Minibinder design against the salmochelin siderophore protein IroE

The target is the salmochelin siderophore protein IroE from Enterobacterales.

Target sequence: MVGFYRKAVVILLLMLVNSPSAFSRPDMTPLGPSIADQGSSFYRFKTYKVESADTQRHYKIWVAVPNKPAPAQGYPILYLLDGNSSLSRLNESQLQGISQKNPAVLVFVGYDTPLPFDLKARSFDYTPIKRDASEGSSMLGRGRIGGGSTIFRSLLEQKIIPQSEAALPINQAQRSLWGHSFGGLFVLDTYLHSTRFSHYFSASPSLGQGFQFLVDDIQAQTKNPATLKLMVGSSQPARAGVAPAIDLSLRVAQWQKQGLGISVVNYPGLSHGAMFGASLQDTLKDVSQ

Starting binder sequence: RRFFDDDDFDDALDELDDADNPFDLFFQLEFFFLNFFDGDGDDGDRARYRRRFARRYQRMSPAKQAAVRAFLRAYDYDDILAELR

All structures and binding effects here are inferred by computation rather than observed.

The first mutation is E15D, in binder helix 1, where Glu15 only grazes target Ser235 and Ser271. Predicted binding improves after E15D, and this variant becomes the baseline. Asp15 hydrogen bonds to Ser235 and rests against Ser271, and binder Asp11 gains contact with target Gln236. The shorter side chain probably places the same charge better for the serine hydroxyl.

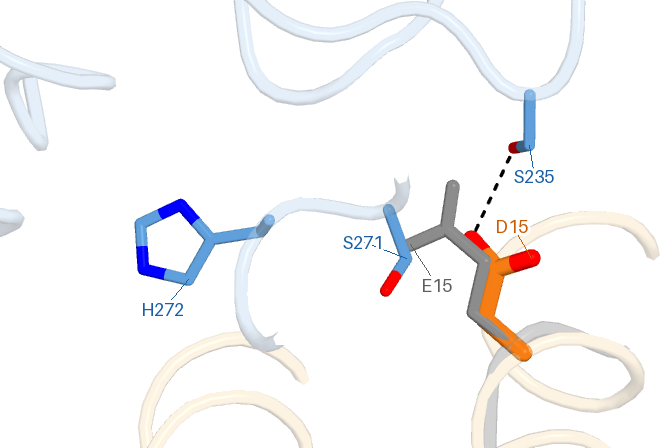
E15D beside target Ser235, Ser271 and His272, with the old side chain gray, the new one orange and target residues blue. These views use one predicted model apiece and draw its polar contacts as dashes; a bond that most other predictions lack is treated as absent in the text.

A74Y replaces a helix 4 alanine that brushes target Leu119. Binding-wise, the variant is predicted to be impaired, so Ala74 stays. The tyrosine lies against target Arg25 and Leu119. These added contacts do not explain the loss, though the ring may be awkward to accommodate.

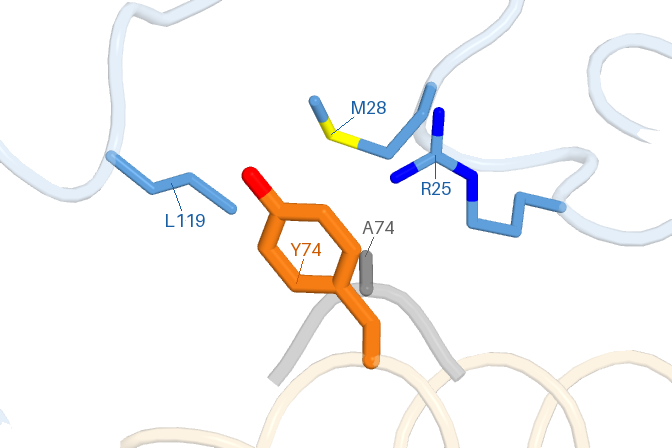
A74Y with target Arg25, Met28 and Leu119.

F3R changes a binder loop residue that sits against target Leu207, Gly208 and Gln212. Built from the baseline, this variant is modelled as the weaker binder and is dropped. Arg3 finds no lasting partner, suggesting that a flexible, charged side chain cannot replace the ring on this uncharged patch.

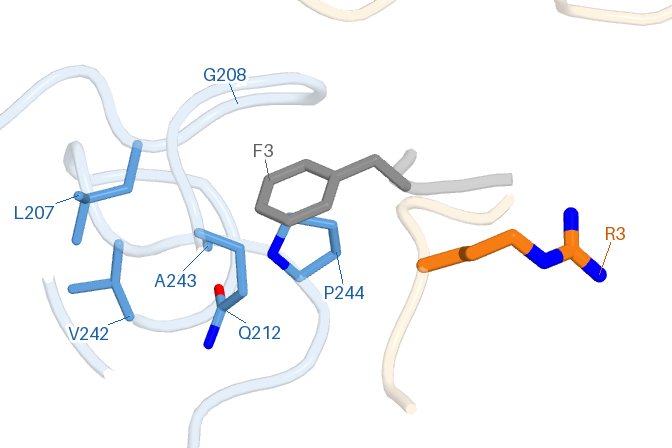
F3R with target Leu207, Gly208 and Gln212.

F26L alters helix 2, where binder Phe26 leans on target Phe117 and Leu119. Computed binding improves, and F26L joins the baseline. Leu26 meets target Pro116, while binder Phe23 and Phe27 gain contacts with target Met28 and Ser85, respectively. A smaller hydrophobic residue may let the helix settle more snugly.

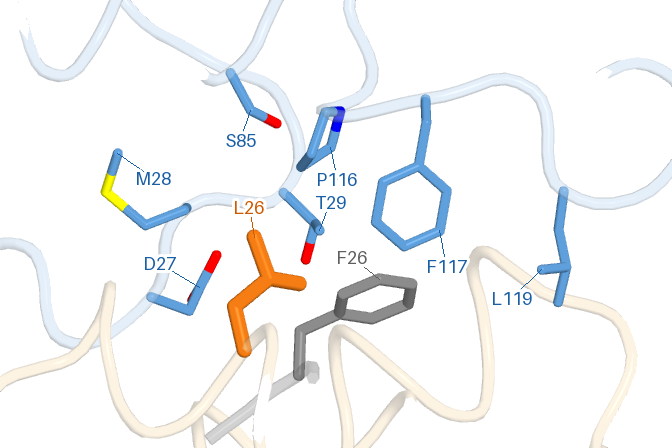
F26L with target Met28, Pro116, Phe117 and Leu119.

N21H lies in the loop before helix 2, where binder Asn21 just reaches target Arg89. In predicted binding, the variant is improved, and it becomes the baseline. His21 lies against Arg89, and binder Phe27 picks up target Asp82. The imidazole ring likely offers the arginine a broader surface than the amide does.

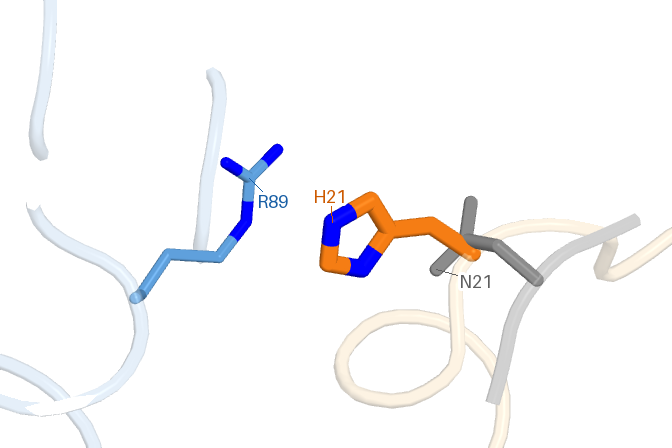
N21H beside target Arg89.

Y75N replaces a helix 4 tyrosine that contacts target Leu115, Phe117 and Leu119 and hydrogen bonds to the Phe117 backbone. The variant is expected to be a weaker binder than the baseline, which keeps Tyr75. Asn75 retains only the Leu119 contact. It is probably too short and polar to cover the hydrophobic patch and reach the backbone.

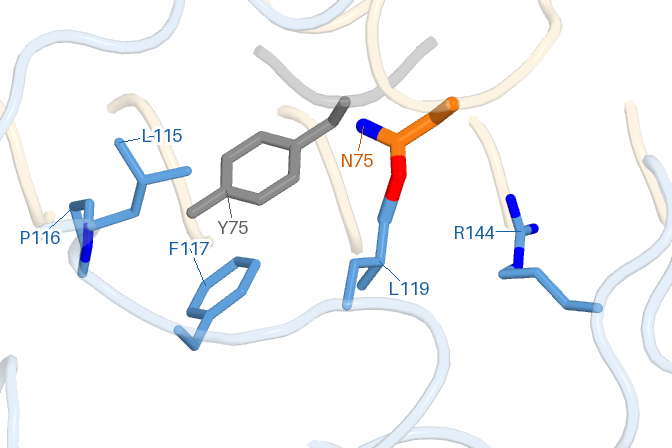
Y75N with target Leu115, Phe117 and Leu119.

D11G removes a helix 1 side chain that touches target Gln236 and forms a salt bridge with target Arg239. Modelled binding deteriorates, and the mutation is set aside. Gly11 makes no stable contact, and binder Asp7 also loses hold of Arg239. Binder Asp15 pairs with that arginine instead, apparently without making up the loss.

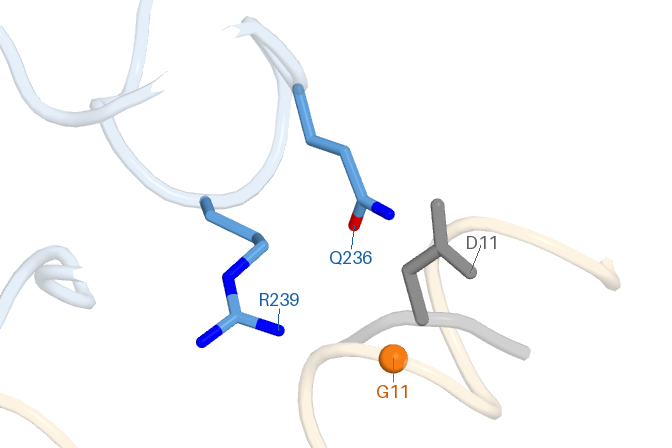
D11G with target Gln236 and Arg239.

F23I changes a helix 2 ring nestled among target Met28, Leu31, Ser85, Ser88, Arg89 and Phe276. Predicted binding is essentially unchanged, and the baseline keeps Phe23. Ile23 gives up Met28, Leu31 and Ser88 but adds target Pro116. New polar bonds from binder His21 and Asp24 to Arg89 may offset the lost packing.

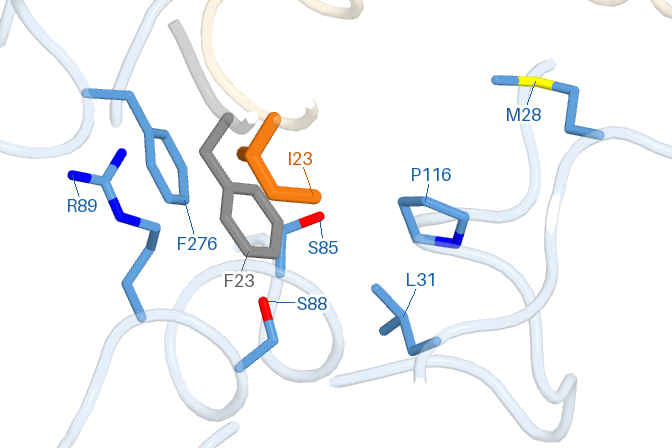
F23I with target Met28, Ser85, Arg89, Pro116 and Phe276.

A74R returns to binder Ala74, which in the current baseline rests on target Thr29 and Leu115. This variant is computed to be the weaker binder and is not kept. Arg74 trades those partners for target Met28, which loses contact with binder Pro22 and Phe23. Together with A74Y, this suggests that the position suits a small residue.

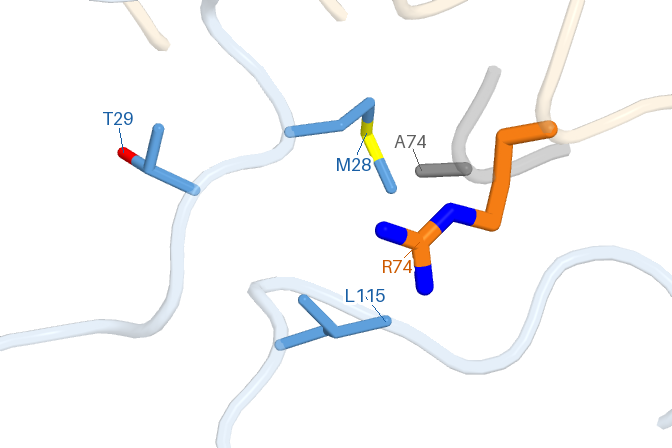
A74R with target Met28, Thr29 and Leu115.

L26F puts phenylalanine back where binder Leu26 now touches target Met28, Pro116 and Phe117. Predicted binding deteriorates, so Leu26 stays. The ring returns to target Phe117 and Leu119, but the binder shifts, and its Phe3 and Asp7 lose target Ile246 and Arg239, respectively. As F26L suggests, extra bulk here seems to disturb how the whole binder sits.

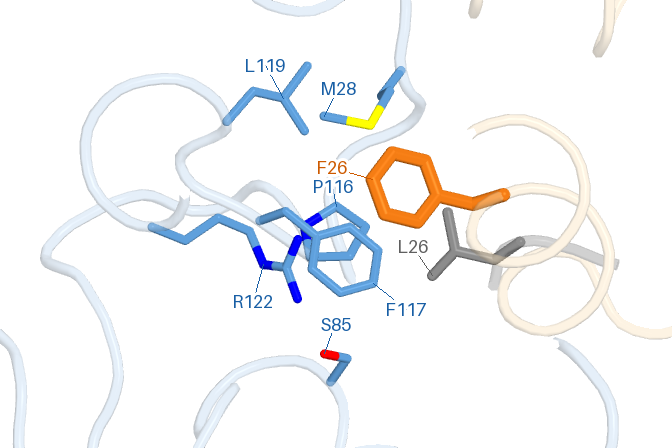
L26F with target Met28, Pro116, Phe117 and Leu119.

F31W enlarges a helix 2 ring that lies against target His272. Binding-wise, the variant is modelled as impaired, and Phe31 is retained. Trp31 still touches His272, but the binder moves and its Pro22 and Phe23 part from target Met28. The larger indole may fit only at the expense of packing elsewhere.

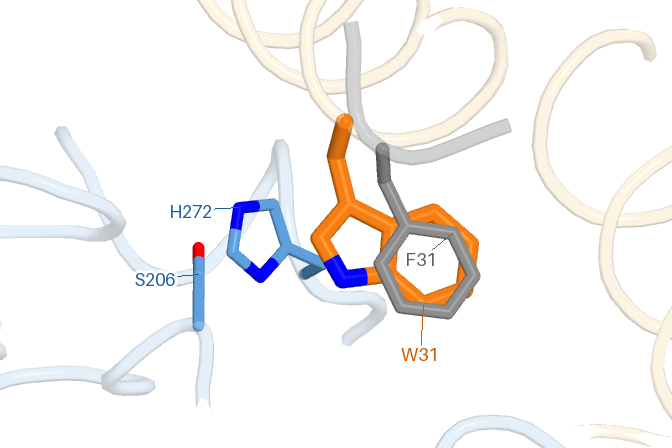
F31W with target Ser206 and His272.

D11S puts a small polar residue in place of binder Asp11, the partner of target Gln236 and Arg239. Against the baseline, this variant is predicted to be the weaker binder, and Asp11 stays. Ser11 has no persistent contact, and binder Asp7 again loses Arg239. Since serine and glycine both fall short, the missing carboxylate is a likelier cause than glycine's flexibility alone.

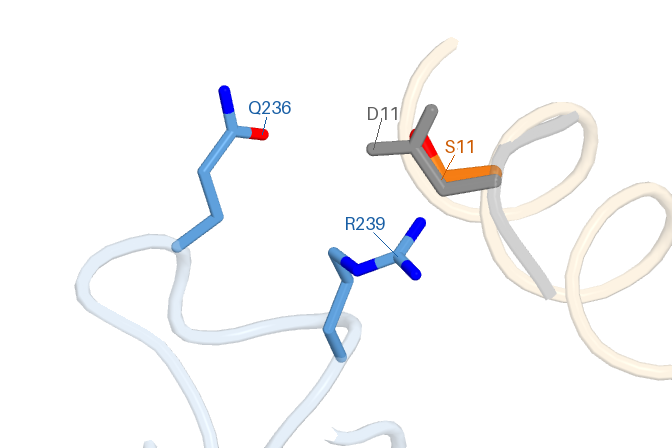
D11S with target Gln236 and Arg239.

F27Y adds a hydroxyl to a helix 2 ring surrounded by target Asp82, Ser85, Phe117, His180 and Phe276. Computed binding remains comparable, and the baseline keeps Phe27. Tyr27 preserves those contacts and hydrogen bonds to Asp82 and Ser85. The new bonds may merely repay the cost of taking the hydroxyl out of water.

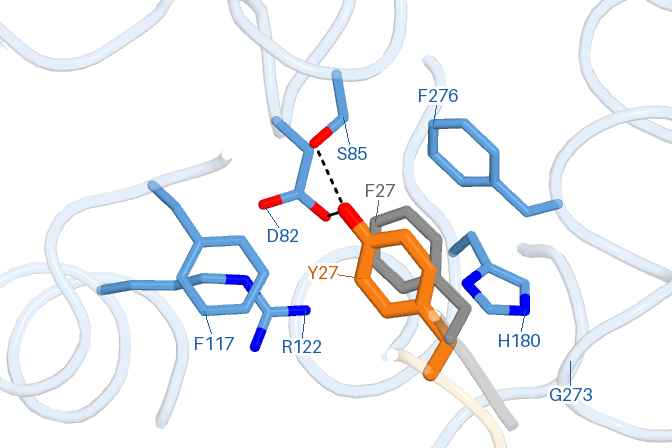
F27Y with target Asp82, Ser85, Phe117, His180 and Phe276.

E30R reverses the charge of binder Glu30 in helix 2, which forms a salt bridge with target Arg122, hydrogen bonds to target Ser181 and touches target Phe117. In predicted binding, the variant is severely impaired, and it is discarded. It cannot be placed reliably on the target, so its contacts are unknown. A likely cause is that a longer, positive side chain turns attraction to Arg122 into repulsion.

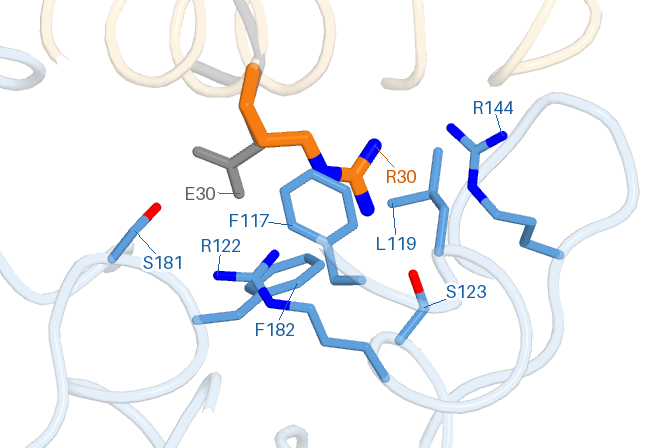
E30R laid onto the baseline's pose, with target Phe117, Arg122 and Ser181.

The best design overall carries E15D, F26L and N21H. It is predicted to bind far better than the starting design, and its interface is modelled with confidence.

Final binder sequence: RRFFDDDDFDDALDDLDDADHPFDLLFQLEFFFLNFFDGDGDDGDRARYRRRFARRYQRMSPAKQAAVRAFLRAYDYDDILAELR

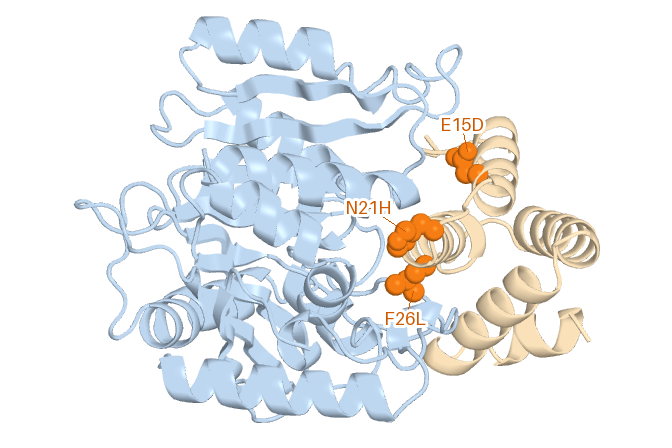
The final complex, with the target pale blue, the binder pale orange and side chains that differ from the start as orange spheres.

Against IroE, the predictions favor a largely hydrophobic helix 2 supported by well-placed acidic residues. Binder Glu30 faces target Arg122 and Ser181, and reversing its charge is the costliest change tried. In helix 1, Asp11 is favored for pairing with target Arg239, and aspartate is preferred to glutamate at position 15, beside target Ser235. Outside these helices, rings are favored: binder Phe3 against target Gly208 and Gln212, His21 against target Arg89, and Tyr75 across target Leu115, Phe117 and Leu119.

Fit appears to matter more than size. The predictions prefer leucine to phenylalanine at binder position 26, phenylalanine to tryptophan at 31, and alanine to tyrosine or arginine at 74, while tolerating isoleucine at 23 and tyrosine at 27. They argue against added bulk at 26, 31 or 74, arginine at 3 or 30, a short polar residue at 75, and loss of the negative charge at 11.